Designing a minibinder for a DUF736 protein

The target is a DUF736 domain-containing protein from Pseudomonadota.

Target sequence: MATIGTFKKSGANEFTGQIVTLSVQAKNVRIVPEANRSGDNAPSHRVFVGRVEIGAAWSKRSNEGRDYLGLKLDDPSFTAPIYANLFDDEDGEGYSLIWSRPNGRRAD

Starting binder sequence: DRRFELLDVEREERGGIIYFYFYFRYRGEKWELTMEVPATVRFLAKMSEEDMREFGRDQIEWYIEEELEN

The predicted pose of the binder on its target:
Amino acid sequence: MATIGTFKKSGANEFTGQIVTLSVQAKNVRIVPEANRSGDNAPSHRVFVGRVEIGAAWSKRSNEGRDYLGLKLDDPSFTAPIYANLFDDEDGEGYSLIWSRPNGRRAD
Amino acid sequence: DRRFELLDVEREERGGIIYFYFYFRYRGEKWELTMEVPATVRFLAKMSEEDMREFGRDQIEWYIEEELEN
Repeated sequence: MATIGTFKKSGANEFTGQIVTLSVQAKNVRIVPEANRSGDNAPSHRVFVGRVEIGAAWSKRSNEGRDYLGLKLDDPSFTAPIYANLFDDEDGEGYSLIWSRPNGRRAD
Repeated sequence: DRRFELLDVEREERGGIIYFYFYFRYRGEKWELTMEVPATVRFLAKMSEEDMREFGRDQIEWYIEEELEN
């Protein structure tokens, strides 16, 4: 598990920040609302590094009315997609991109 | 309709880590999906059970898509 990014709100529904892992070091990341969202399965946002689209995001609303974003990052340079969630920091000023390696197993 | 049935969710905080356990049935078999996140992510520590179930469904969907079907 890791915090792999830090973001701030830069508009009504737009986020800017960075994503930093050992293999991905992107300083100018934008999470931009999708103008023509169609259906519940369509992403609410697109994710860019400069002009390069690297993924999409889906807005999720908690019962407490606090939203978070689920991100799927997928670029030809990645060996596999990166799934992470963007959560509001409790101090109210920033957002953290949280990655966790899922561990699944069959249970009896 | 989802391609799995969520059976239960559990959350435990210890040693600076939040552990999520998502129990589900997929193609007739029971599964456990474990997620570890830093305990500093207080949003996740404070989720209600209903919110944990929705969060868990999204994590299970991603796991199935990436690990079980692709």

All structures and binding effects here are computed, not measured, and may be mistaken.

Mutant 1. Suppose E32→L is introduced into the binder's third strand. What happens to binding? Prediction: Probably little change. Leucine gives up the salt bridge and packing with target R105 but keeps the backbone hydrogen bond to it, which suggests the side-chain contacts are dispensable. The starting design remains the incumbent, the best so far.

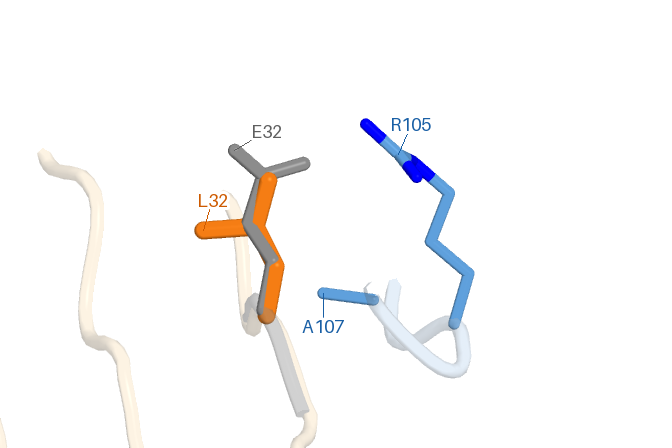
E32→L near target R105 and A107, with the old side chain gray, the new one orange and target residues blue. The close-ups each come from a single predicted structure, whose polar contacts are dashed; the text goes by what most predictions agree on, which may be fewer bonds.

Mutant 2. Is D51→Q/E66→W, in the second helix, the better binder? Prediction: No, it is worse. Glutamine trades a hydrogen bond to the target's N63 backbone for one to S62. Tryptophan still touches target Y83 but loses the hydrogen bond to it and the contact with P81. Either edit could be responsible.

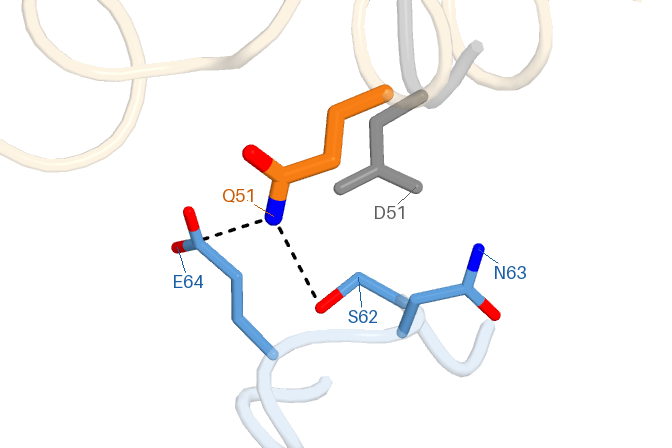
D51→Q beside target S62, N63 and E64.

Mutant 3. Should you prioritize E50→K/W62→Y, also in the second helix? Prediction: No, expected binding falls. Lysine stays against target N63 without glutamate's hydrogen bond, and the smaller tyrosine ring reaches target Y83 but not G70. The two losses cannot be weighed separately.

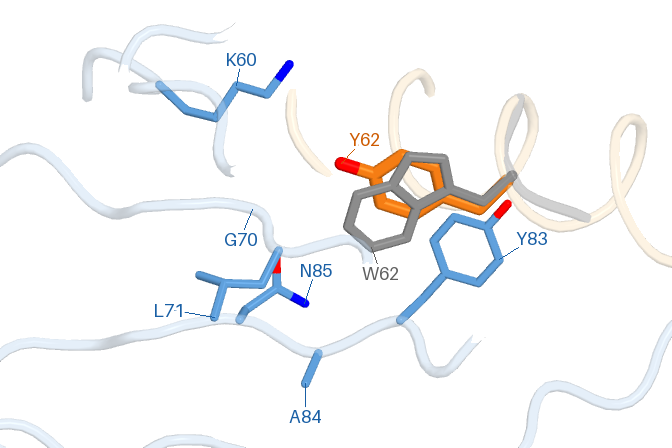
W62→Y with target G70, Y83 and their neighbors.

Mutant 4. Does E32→R retain, exceed or fall short of the incumbent's binding? Prediction: It likely retains it. The salt bridge to target R105 gives way to neighboring positive charges, yet the backbone hydrogen bond survives. Tolerance of a charge reversal suggests that this strand position works mainly through its backbone.

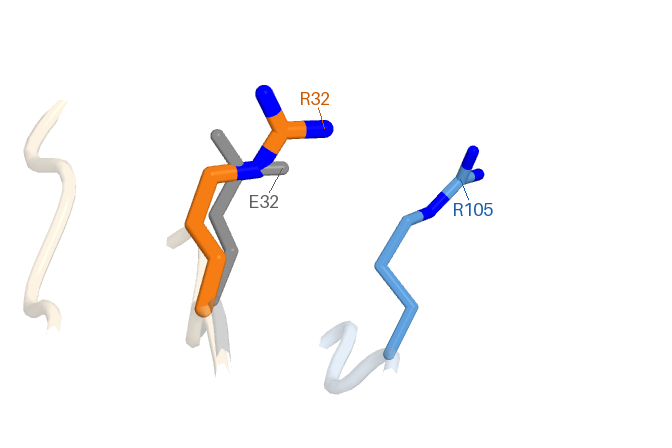
E32→R beside target R105.

Mutant 5. Does K30→R, in the third strand, compromise binding? Prediction: No, modelled binding is intact. Arginine preserves the positive charge and the main-chain hydrogen bond with target A107, which needs no particular side chain.

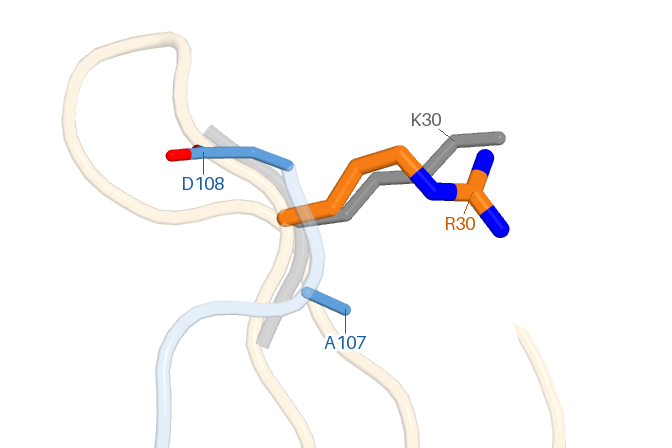
K30→R near target A107 and D108.

Mutant 6. If we swap in Q59→Y on the second helix, does the binder hold on any differently? Prediction: Yes, it is expected to hold on better. Glutamine only grazes target N85, whereas tyrosine lies against target Y83 and P102. Its ring probably fills underused space between these largely nonpolar side chains. This mutant becomes the incumbent.

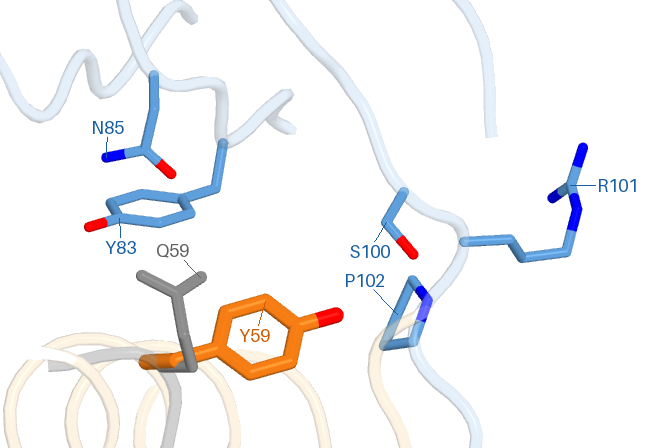
Q59→Y among target Y83, N85 and P102.

Mutant 7. Suppose S48→N/E66→N is added. What happens to binding? Prediction: It likely improves. Binder loop residue 48 still just brushes target N63, and helix residue 66 still meets target P81, so their own contacts do not explain the gain. Binder W62 newly reaches target P81 and I82, which may help. Both edits pass into the new incumbent, though neither can be credited alone.

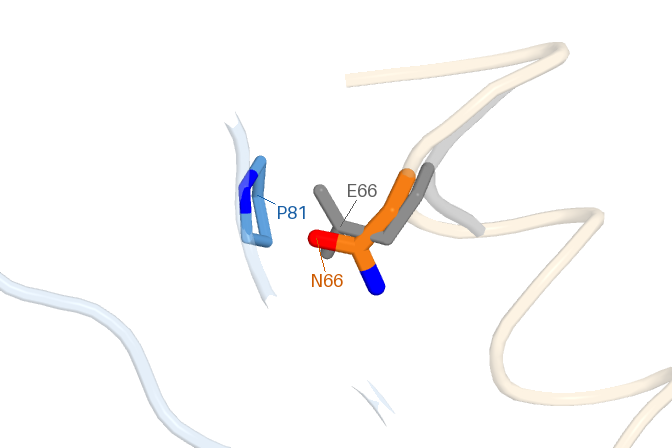
E66→N beside target P81.

Mutant 8. Is N48→T/W62→Y a better binder than the incumbent? Prediction: No, it is worse. Threonine adds a hydrogen bond to target N63, and tyrosine adds one to the target's P81 backbone, but tryptophan's contacts with target K72 and I82 disappear. Broad ring packing may be worth more here than the added polar bonds.

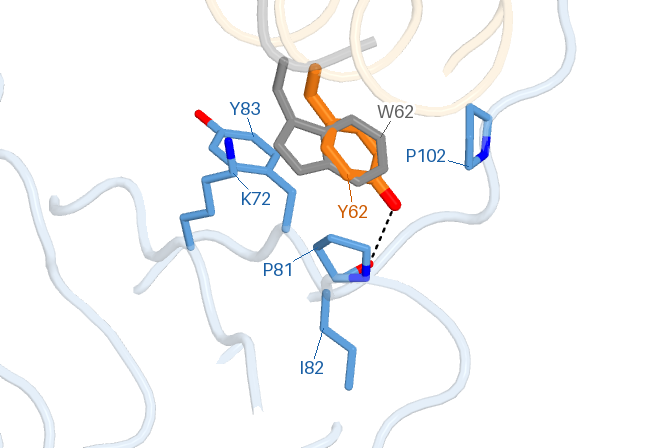
W62→Y among target K72, P81, I82, Y83 and P102.

Mutant 9. Does P38→Y/F55→R deserve priority when choosing binders to make? Prediction: No, computed binding falls sharply. In the incumbent, strand residue P38 rests against target M1 and I98, and helix residue F55 against target Y68, N85 and F87. The mutant cannot be placed reliably, so its contacts are unknown. A charge in that aromatic patch, or extra bulk in place of proline, could be the cause.

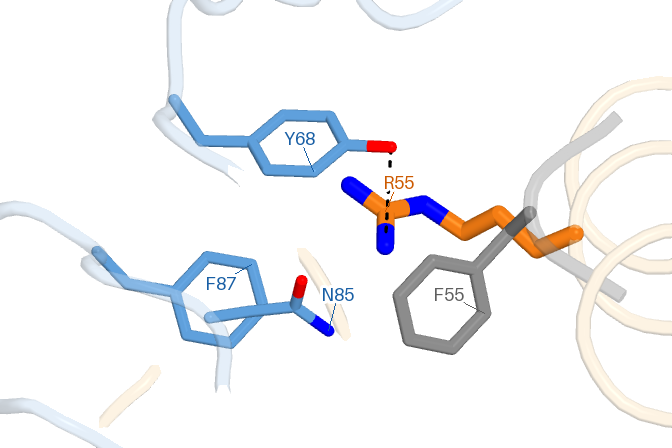
F55→R with target Y68, N85 and F87.

Mutant 10. Does Y63→H, in the second helix, match, exceed or fall short of the incumbent's binding? Prediction: It likely falls far short. Tyrosine covers target P102 and G104, while the smaller, more polar histidine scarcely reaches G104. Binder Y59 also loses target Y83. This lone edit suggests that the larger ring supports the surrounding packing.

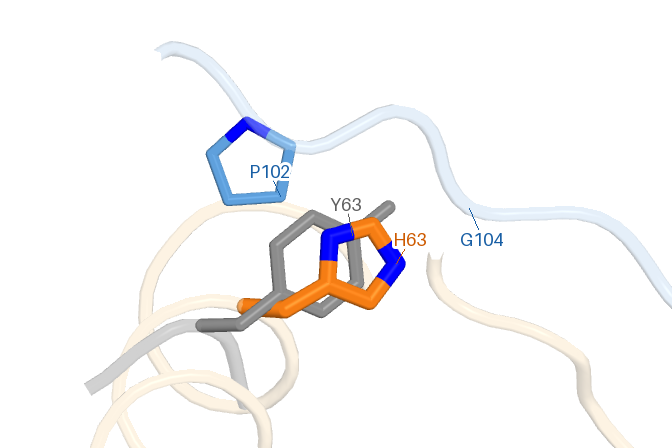
Y63→H beside target P102 and G104.

Mutant 11. Does E36→D/W62→Y compromise binding? Prediction: Yes, modelled binding suffers. In the third strand, aspartate adds hydrogen bonds to target M1 and S100, while tyrosine again misses target K72 and I82. As in mutant 8, extra hydrogen bonds apparently fail to make up for the smaller ring.

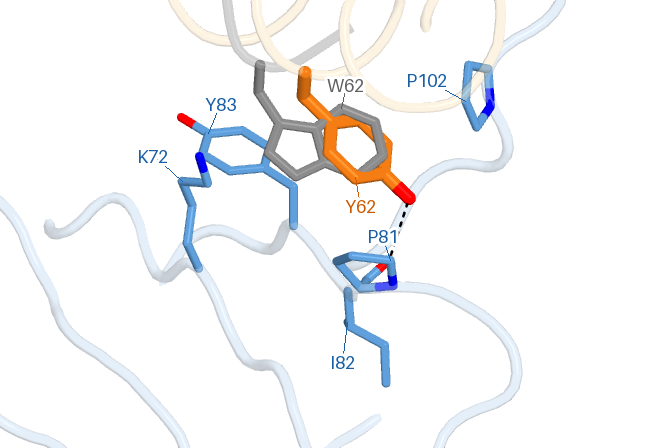
W62→Y with target K72, P81, I82, Y83 and P102.

Mutant 12. With W31→Y/P38→F in the third strand, does the binder's hold change? Prediction: Yes, it is expected to loosen greatly. Tryptophan spans target G104, R105 and R106, but tyrosine reaches only R106. Phenylalanine keeps target M1 and loses I98. Reduced packing at either site could explain the drop.

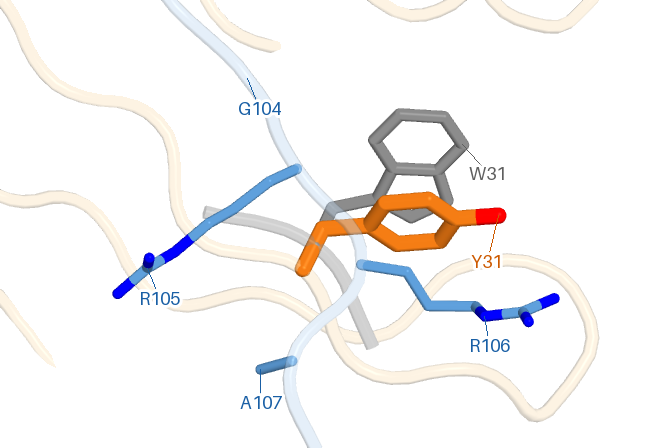
W31→Y alongside target G104 through A107.

Mutant 13. Suppose the binder receives E36→M/P38→M. What happens to binding? Prediction: It probably weakens a great deal. Binder M36 keeps the backbone hydrogen bond to target S100 but leaves target M1, and binder M38 loses target I98. Proline's rigidity may help shape this part of the strand, though its effect is not isolated.

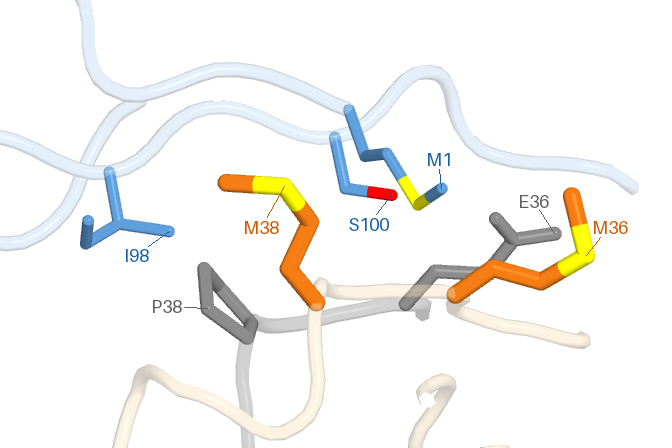
E36→M/P38→M near target M1, I98 and S100.

Mutant 14. Is W62→Y/N66→E the better binder here? Prediction: No, it is worse. The restored glutamate touches target P81 as asparagine does. Tyrosine hydrogen-bonds to the target's P81 backbone but gives up packing against K72, P81 and I82. Losing tryptophan is again a plausible cause, although reverting binder position 66 may contribute.

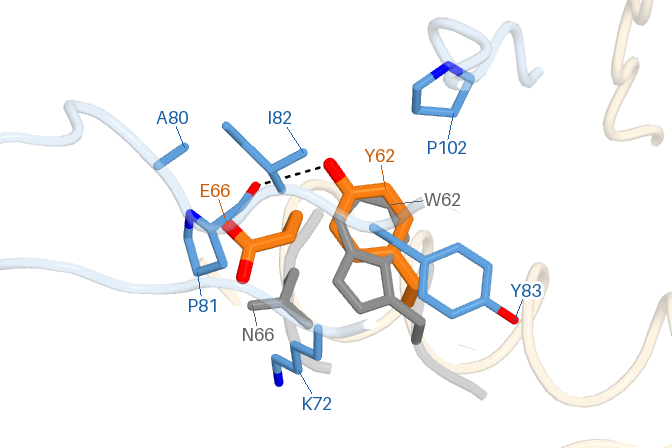
W62→Y/N66→E among target K72, P81, I82 and Y83.

Mutant 15. Should E36→Y/Y59→V be a priority? Prediction: No, expected binding drops steeply. Binder Y36 keeps the backbone bond to target S100 but loses target M1. Valine touches target P102 instead of Y83, and is probably too short to stand in for the ring. Both edits may carry a cost.

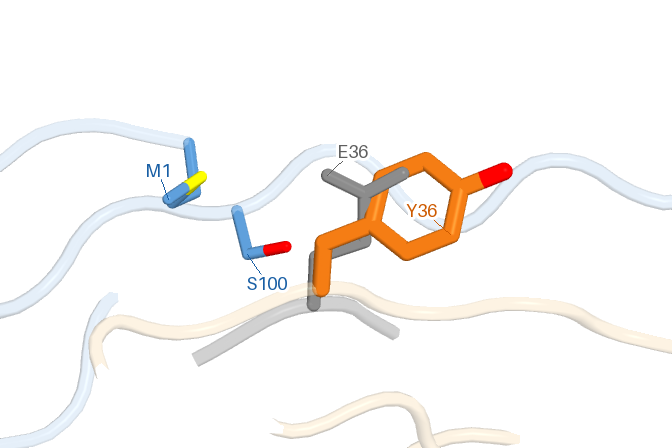
E36→Y near target M1 and S100.

Mutant 16. Does Y59→Q retain, exceed or fall short of the incumbent's binding? Prediction: It likely falls far short. Glutamine leaves target Y83 and merely skims N85, while binder M47, F55 and W62 lose target Y68, N85 and K72, respectively. This reversal isolates the tyrosine's value and suggests that it helps seat the whole helix.

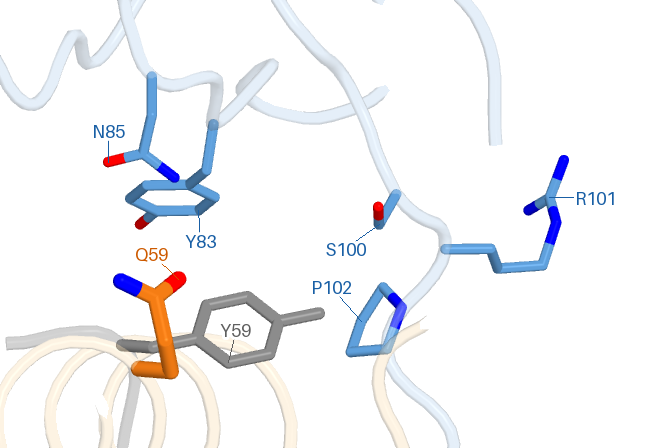
Y59→Q among target Y83, N85 and P102.

Mutant 17. Does K30→W/W62→R compromise binding? Prediction: Yes, modelled binding suffers severely. Binder W30 preserves the backbone bond with target A107, but arginine keeps only target Y83 from the broad patch that tryptophan covers. Replacing that ring with a flexible, charged chain seems the likelier cause, though the edits are not separated.

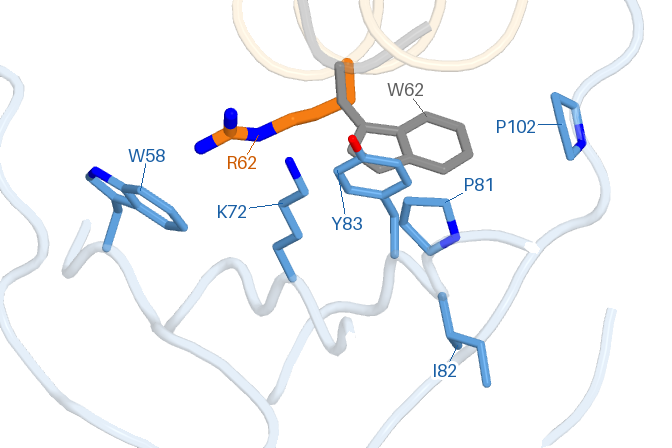
W62→R with target K72, P81, I82, Y83 and P102.

Mutant 18. If we swap V37→F into the third strand, does the binder hold on any differently? Prediction: Not really; the expected hold is about the same. Valine touches target I98 and phenylalanine touches target S100 instead, so there seems to be room for a ring but no net benefit. The incumbent stays.

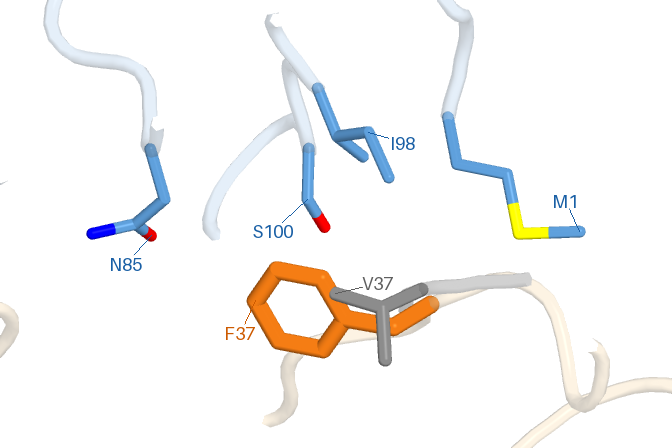
V37→F near target M1, N85, I98 and S100.

The best design overall is mutant 7, which carries S48→N/Q59→Y/E66→N. It is predicted to bind far better than the starting design, and its interface is modelled with confidence.

Final binder sequence: DRRFELLDVEREERGGIIYFYFYFRYRGEKWELTMEVPATVRFLAKMNEEDMREFGRDYIEWYIENELEN

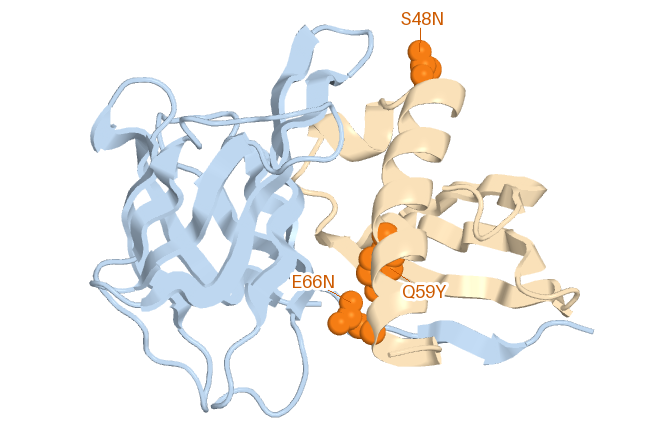
The final complex, with the target pale blue, the binder pale orange and the side chains from S48→N/Q59→Y/E66→N as orange spheres.

The predictions favor a binder whose second helix presents large aromatic side chains. Single edits give the firmest support to binder Y59, against target Y83, and binder Y63, against target P102 and G104. Binder W62 spreads across target K72, P81, I82, Y83 and P102, and every mutant replacing it fares worse, though always alongside another edit. Binder F43 and F55 cover target Y68 and F87. Binder D58 and E65 form salt bridges with target K60 and K72, but their worth is untested. Asparagines at binder positions 48 and 66 are favored as a pair.

The favored design also pairs its third strand with the target's backbone, through binder positions 30, 32 and 34 and target A107, R105 and N103. The binder tolerates arginine at 30, leucine or arginine at 32 and phenylalanine at 37, while paired edits suggest keeping its W31, E36 and P38. The predictions argue against shrinking the interface's aromatic rings, replacing them with charges, or trading their packing for extra hydrogen bonds.